The surface covered by the binder on this bacterial CoA-binding domain-containing protein was made mostly of loops, rich in nonpolar side chains and exposed backbone, beside a helix bearing a leucine and two arginines. The binder was a 65-residue miniprotein with two helices joined by a loop. All structures and binding effects described here were computed with a model, and none was measured.

Target sequence: MSTLALIGASENPESLAFRLFTRLREGGFEVVPINPKYQTIAGAPCFASLSELKTTPEVVIFMVNPKLTLQILPQVVELKIKKVWFQPGTFDDEVLEFCKQNNLKVEHEKCLLIAPITTLETFIQGK

Starting binder: SSKELEELKEILKEEIYKEFNRIYAKAAKELYKDNPTGESEKADKILLKLIDLQEEKVEEVDKLQ

Predicted complex (target, then binder):
Amino acid sequence: MSTLALIGASENPESLAFRLFTRLREGGFEVVPINPKYQTIAGAPCFASLSELKTTPEVVIFMVNPKLTLQILPQVVELKIKKVWFQPGTFDDEVLEFCKQNNLKVEHEKCLLIAPITTLETFIQGK
Amino acid sequence: SSKELEELKEILKEEIYKEFNRIYAKAAKELYKDNPTGESEKADKILLKLIDLQEEKVEEVDKLQ
């Protein structure tokens, strides 16, 4: 069973982040929301950072601006997480260069709110 | 045939996914460029409408006879 971390999760039910969190859980994924603003999101425990997680996520999904994305990526590497998914608007060339230099598997051309959910399974299982 | 129709439906849905992905990415880049936190209720509302439209189009394809 693959665990996903969602960076920038929100408890606002009218937000994109909440829509994505719900969609991923309905797709059968174990999703751990990460946002220091919240204690819970849709009844699930919400964590302040990746370092608080007991289980290493298979993929980290980013829904924050490129500056914050770049600040968090060293934690991804430190925790030996190999796969990152950038939602639209969450990355720039500096983010992508960091990922290349650290040999991370990156998806940054597809939105999980648009693409079929099986696209995420393919990303997880592929090399 | 029924098999050929189902294959056409999958081709049409794939084109819908591709086009909406392209539109979404361009819109999100523009809508969030001035919001460094990536949170904007107005931007979210616009993008959610785009997602709802995409879902509607996929559903229409699935209903084709």
């Amino acid at each position: 069973m693959s665990t996903l971390a969602l960076i920038g999760a929100s408890e606002n039910p009218e937000s994109l982040a909440f829509r994505l969190f719900t969609r991923l859980r309905e797709g059968g994924f174990e999703v751990v929301p990460i946002n220091p603003k919240y204690q819970t999101i849709a009844g699930a425990p919400c964590f302040a950072s990746l370092s608080e997680l007991k289980t290493t996520p298979e993929v980290v999904i980013f829904m924050v601006n490129p500056k914050l994305t770049l600040q968090i990526l060293p934690q991804v590497v430190e925790l030996k997480i190999k796969k990152v998914w950038f939602q639209p608007g969450t990355f720039d060339d500096e983010v992508l260069e960091f990922c290349k230099q650290n040999n991370l598997k990156v998806e940054h051309e597809k939105c999980l709110l648009i693409a079929p959910i099986t696209t995420l399974e393919t990303f997880i299982q592929g090399k | 045939s029924s098999k050929e129709l189902e294959e056409l439906k999958e081709i049409l849905k794939e084109e819908i996914y591709k086009e909406f992905n392209r539109i979404y990415a361009k819109a999100a880049k523009e809508l969030y460029k001035d919001n460094p936190t990536g949170e904007s209720e107005k931007a979210d509302k616009i993008l959610l409408k785009l997602i709802d439209l995409q879902e509607e189009k996929v559903e229409e394809v699935d209903k084709l006879q």

In the starting design, the binder's first helix laid Tyr17, Phe20, Tyr24 and Ala28 along the target's Pro116, Ile114, Cys111 and Pro88. Its second helix set Leu47 and Leu48 against target Leu16, and Asp52 and Glu55 against target Arg19. Each mutant was built from, and compared with, the incumbent, meaning the best design up to that point.

The first mutant, Y24R with I51M, was expected to reduce affinity greatly. Binder Tyr24 had rested on the target's Pro88, Cys111 and Ile114, and binder Ile51 on target Leu113. The mutant could not be placed reliably, so its contacts were unknown. A charged arginine probably suited that nonpolar patch less than an aromatic ring, although the methionine may have contributed. The starting design remained the incumbent.

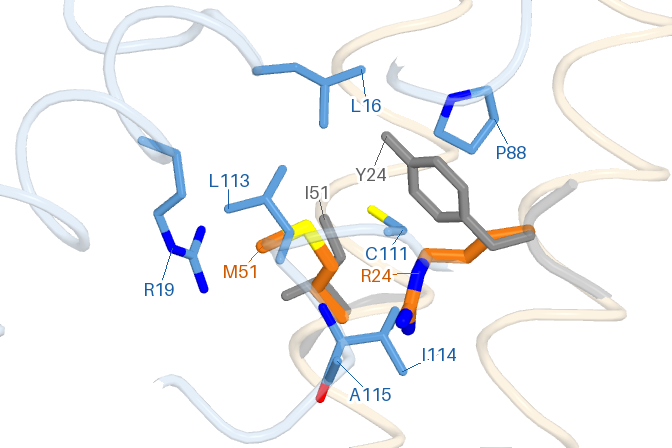
Y24R and I51M laid onto the earlier pose near target Pro88, Cys111, Leu113 and Ile114, with old side chains gray, new ones orange and target residues blue. Each close-up shows one of several predicted models, with close polar atoms joined by dashes; the text counts only contacts that most of the models share.

G38F, in the binder's loop, was expected to enhance affinity. The glycine had only grazed target Asn65, whereas the phenylalanine spread over the target's Met63, Val64, Asn65, Gly89 and Thr90. Binder Pro36 also settled against Asn65, while binder Ala28 and Asp44 lost their contacts with target Pro88 and Leu16, respectively. Covering this stretch of target loop with a ring apparently outweighed those losses, and the mutant became the incumbent.

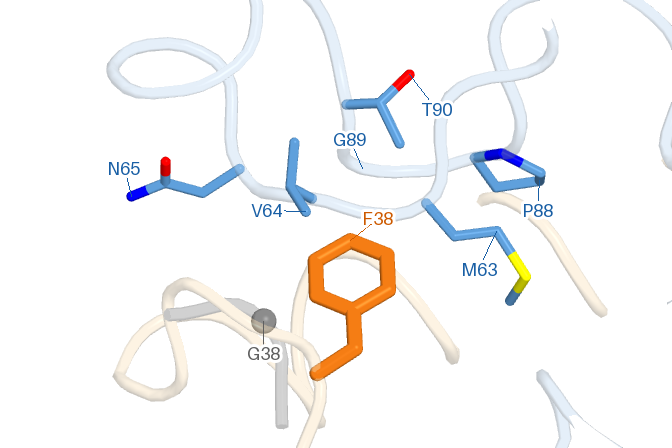
G38F with target Met63, Val64, Asn65, Gly89 and Thr90.

Combining L47K with E55Q was expected to reduce affinity sharply. In the second helix, Leu47 had touched target Leu16 and Glu55 had formed a salt bridge with target Arg19. No dependable pose emerged. The pair put a charge at a nonpolar contact and removed one from an ion pair, either of which could have been costly, and both substitutions were discarded.

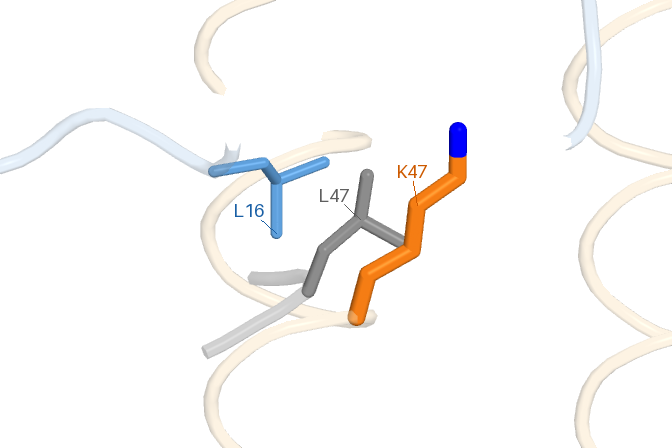
L47K beside target Leu16.

K45R was expected to leave affinity essentially unchanged. Neither lysine nor arginine at this second-helix position made lasting contact with the target, and the charge stayed the same, so a neutral result was unsurprising. The incumbent kept its lysine.

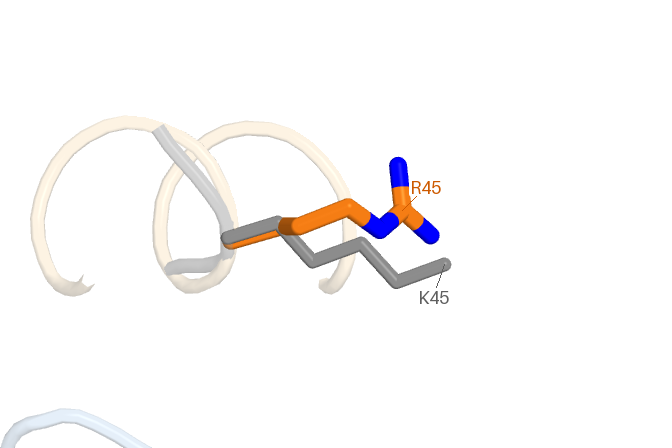
K45R, with no target residue near enough to be drawn.

For A25W with L47D, the prediction was a steep fall in affinity. Binder Ala25 had sat against target Pro88, and binder Leu47 against target Leu16. The model found no trustworthy placement for the mutant. Tryptophan may have been too bulky for the alanine's space, and aspartate was a poor chemical match for leucine, but the effects could not be separated. Neither was kept.

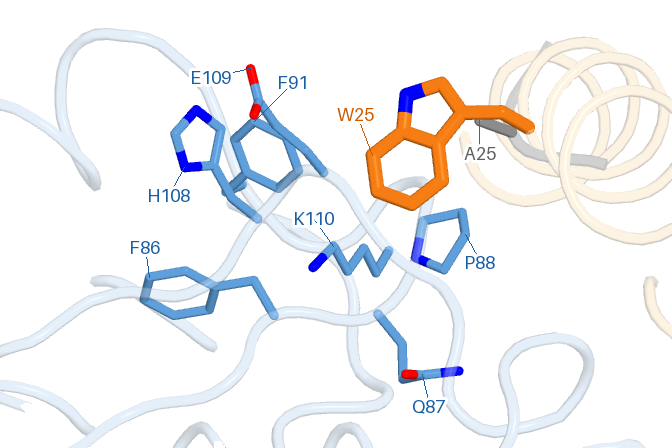
A25W among target Phe86, Gln87, Pro88, Glu109 and Lys110.

K42E together with Q54K was expected to enhance affinity. Binder position 42 had no persistent target contact before or after. Further along the second helix, Gln54 had leaned on target Ile114, and the lysine preserved that contact while adding a hydrogen bond to the Ile114 backbone. It also brought a positive charge near target Arg23, and binder Glu55 lost its salt bridge to target Arg19. The new hydrogen bond was a plausible source of the gain, though K42E could have acted indirectly. Both substitutions entered the incumbent.

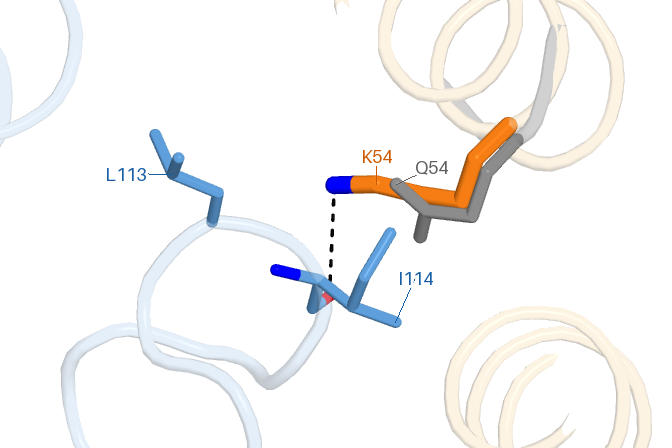
Q54K with target Leu113 and Ile114.

Pairing F38G with I51V was also expected to enhance affinity. Restoring glycine removed the loop's ring from the target, but binder Tyr32 left target Leu16 and occupied the same patch, from Met63 to Asn65 plus Gly89 and Thr90, adding a hydrogen bond to the Met63 backbone. Binder Val51 only brushed target Leu113, which the isoleucine had contacted firmly, and binder Tyr24 now reached that leucine. Binder Ala28 regained target Pro88. The patch thus seemed to welcome a ring from either position. This mutant became the incumbent, with neither substitution separately creditable.

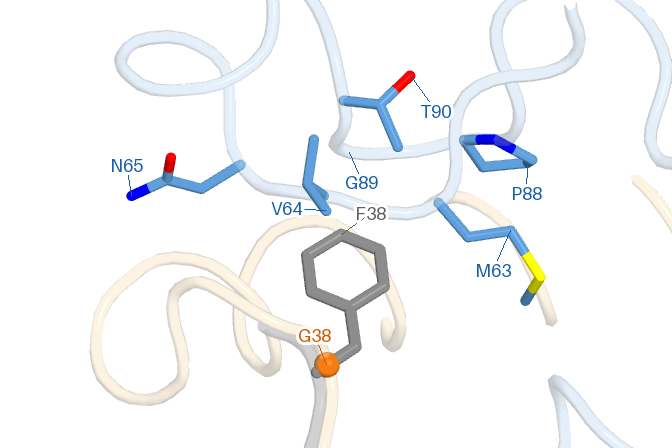
F38G with target Met63, Val64, Asn65, Gly89 and Thr90.

A28L with Y32R, both in the first helix, was expected to reduce affinity. Leucine touched target Pro88 as the alanine had. Arginine, however, gave up the tyrosine's patch and its hydrogen bond to target Met63, and merely skimmed target Leu16. The backbone hydrogen bond between binder Pro36 and target Asn65 disappeared too. Uncovering the patch was the likelier cause, and the incumbent stood.

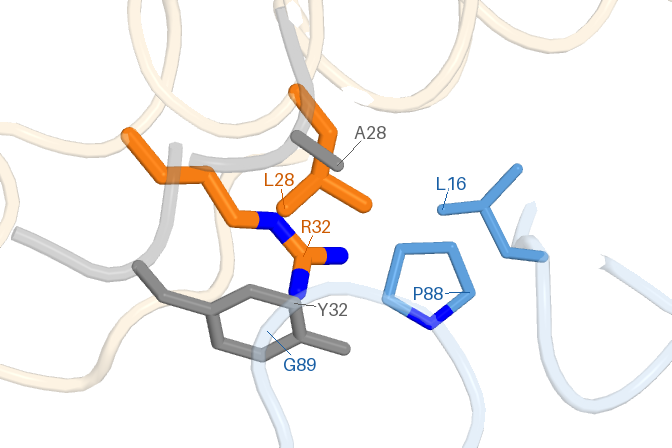
Y32R and A28L near target Leu16, Pro88 and Gly89, with the old binder laid onto the new pose.

Little change in affinity was expected from N21Q with D44N. Binder Asn21 had hydrogen-bonded to the backbone of target Glu109 and Cys111; glutamine retained the Cys111 bond and lay against target Lys110 and Ile114. Binder Asp44 had touched target Glu14 and Ser15 and bonded to the Leu16 backbone, whereas asparagine simply rested on Leu16. Binder Glu39 traded its links to target Lys37 and Tyr38 for a hydrogen bond to target Ser10. These exchanges may have roughly cancelled, and they were not adopted.

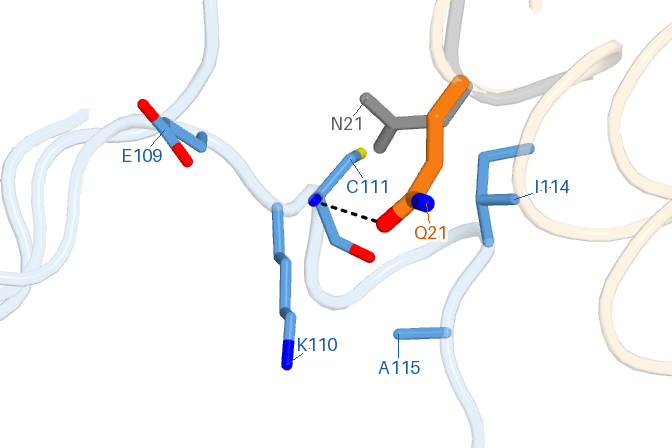
N21Q with target Glu109, Lys110, Cys111 and Ile114.

F20W with K54A was expected to reduce affinity substantially. Both new side chains still touched target Ile114, but alanine could not make the lysine's hydrogen bond to its backbone. Binder Tyr24 lost target Leu113, and binder Tyr32 lost target Met63. Removing the like charge near target Arg23 and restoring the bridge from binder Glu55 to target Arg19 evidently did not compensate. The pair was dropped.

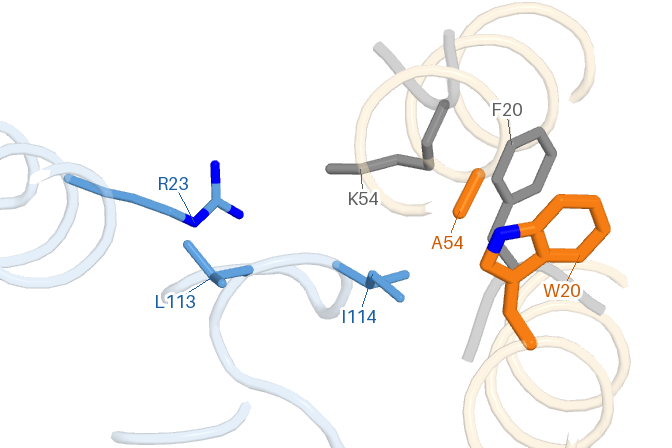
K54A and F20W with target Arg23, Leu113 and Ile114.

A large reduction in affinity was expected for A28L with K54Q. Binder Leu28 reached target Leu16 as well as Pro88, while binder Tyr24 lost both, as though the larger neighbor had displaced it. Glutamine at binder position 54 stayed on target Ile114 without bonding to its backbone. Crowding, the missing bond or both could have been responsible, and the incumbent was retained.

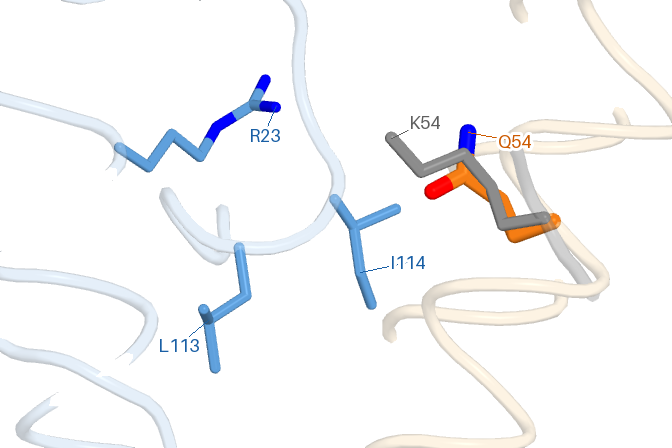
K54Q with target Arg23, Leu113 and Ile114.

On its own, E55S was expected to reduce affinity greatly. In the incumbent, binder Glu55 formed a salt bridge with target Arg23, and the short, neutral serine made no stable contact. Binder Tyr24 also slipped off target Leu16 and Leu113, and binder Ala25 off target Pro88. The glutamate may have both anchored the second helix and offset the repulsion between binder Lys54 and target Arg23. It stayed in place.

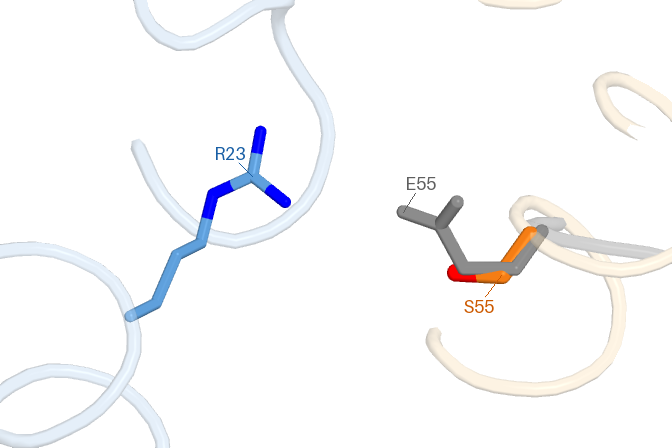
E55S beside target Arg23.

The mutant carrying F20R and D52L was predicted to lose much of its affinity. Binder Phe20 had lain against target Ile114, and binder Asp52 had paired with target Arg19. The new complex was too uncertain for contacts to be read. Each substitution plausibly mismatched its partner, setting a charge against isoleucine and a hydrocarbon against arginine, and neither went forward.

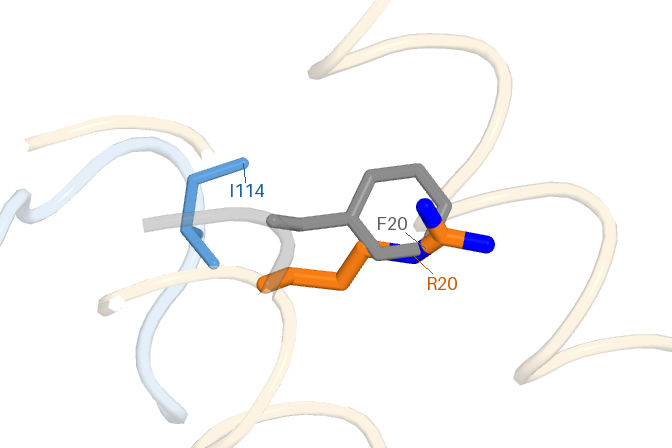
F20R beside target Ile114.

N21K with A28S was expected to reduce affinity markedly. The binder's new lysine kept the hydrogen bond to the backbone of target Glu109 but lost the one to Cys111, and the serine hardly met target Pro88. Binder Tyr24 and Ala25 shed nonpolar contacts as well. The first helix appeared less well seated, through either substitution or both, so the incumbent was unchanged.

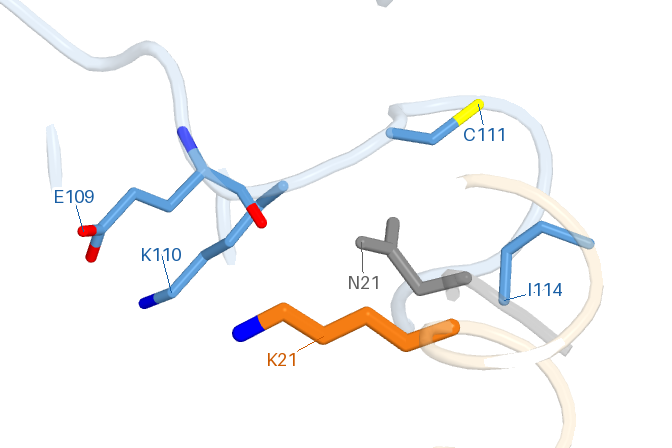
N21K with target Glu109, Lys110, Cys111 and Ile114.

With A25P and L47I, expected affinity fell steeply. Binder Ile47 still touched target Leu16, but binder Pro25 met target Glu109 where the alanine had met Pro88, and the whole binder shifted. Its Phe20 left target Ile114, and its Asn21 lost the bonds to the target backbone. Proline cannot donate a backbone hydrogen bond and may have distorted the first helix, though it was not tested alone. The mutant was set aside.

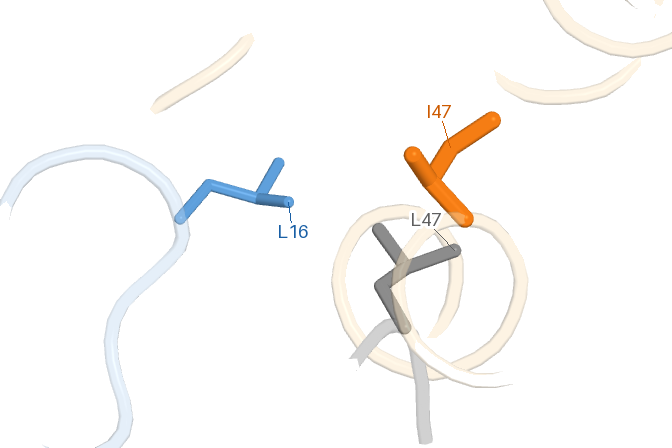
L47I beside target Leu16.

F20W by itself was expected to reduce affinity greatly. Tryptophan contacted target Ile114 just as phenylalanine had, so the local contact did not explain the result. Further along the helix, binder Tyr24 lost target Leu113 and binder Tyr32 lost target Met63, suggesting that the larger ring disturbed the helix's fit. Phenylalanine was kept. This substitution could therefore have accounted for the earlier loss when it accompanied K54A.

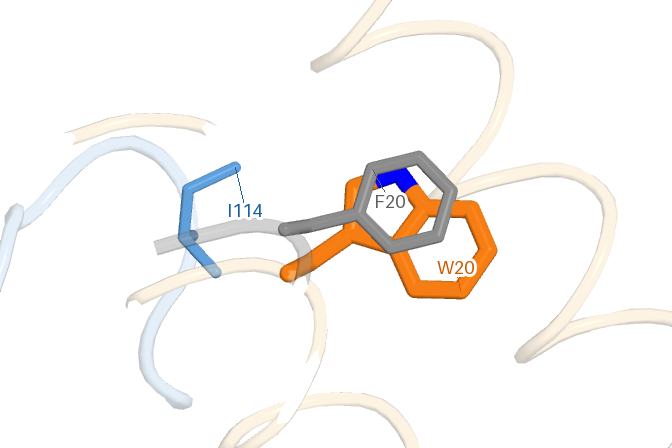
F20W beside target Ile114.

The best design overall carried K42E, I51V and Q54K, with position 38 back at glycine. Its interface was modelled with confidence, and it was expected to have much higher affinity than the starting design.

Final binder: SSKELEELKEILKEEIYKEFNRIYAKAAKELYKDNPTGESEEADKILLKLVDLKEEKVEEVDKLQ

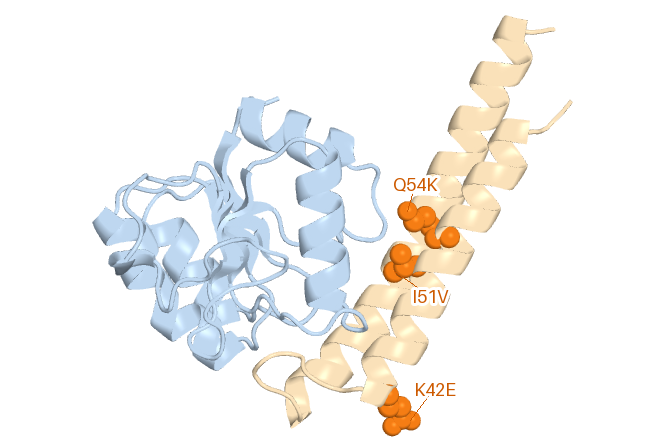
The final complex, with the target pale blue, the binder pale orange and side chains that differ from the start shown as orange spheres.

Taken together, the predictions favored a binder whose first helix covered the target's loops with closely fitting rings: Phe20 on target Ile114, Tyr24 among target Leu16, Pro88, Cys111, Leu113 and Ile114, and Tyr32 on the patch around target Met63 and Gly89. Between them, they favored an amide at binder position 21 to bond with the target backbone, and small alanines at 25 and 28 against target Pro88. On the second helix, the preferred arrangement had leucines at 47 and 48 against target Leu16, acids at 52 and 55 facing target Arg19 and Arg23, and a lysine at 54 reaching the backbone of target Ile114.

The clearest things to avoid, each tested singly, were enlarging binder Phe20 to tryptophan and replacing binder Glu55 with serine. Less certainly, because the evidence came from paired substitutions, the predictions also disfavored charges at the binder's nonpolar contacts, bulk or proline facing target Pro88, and loss of the hydrogen bond made by binder Lys54.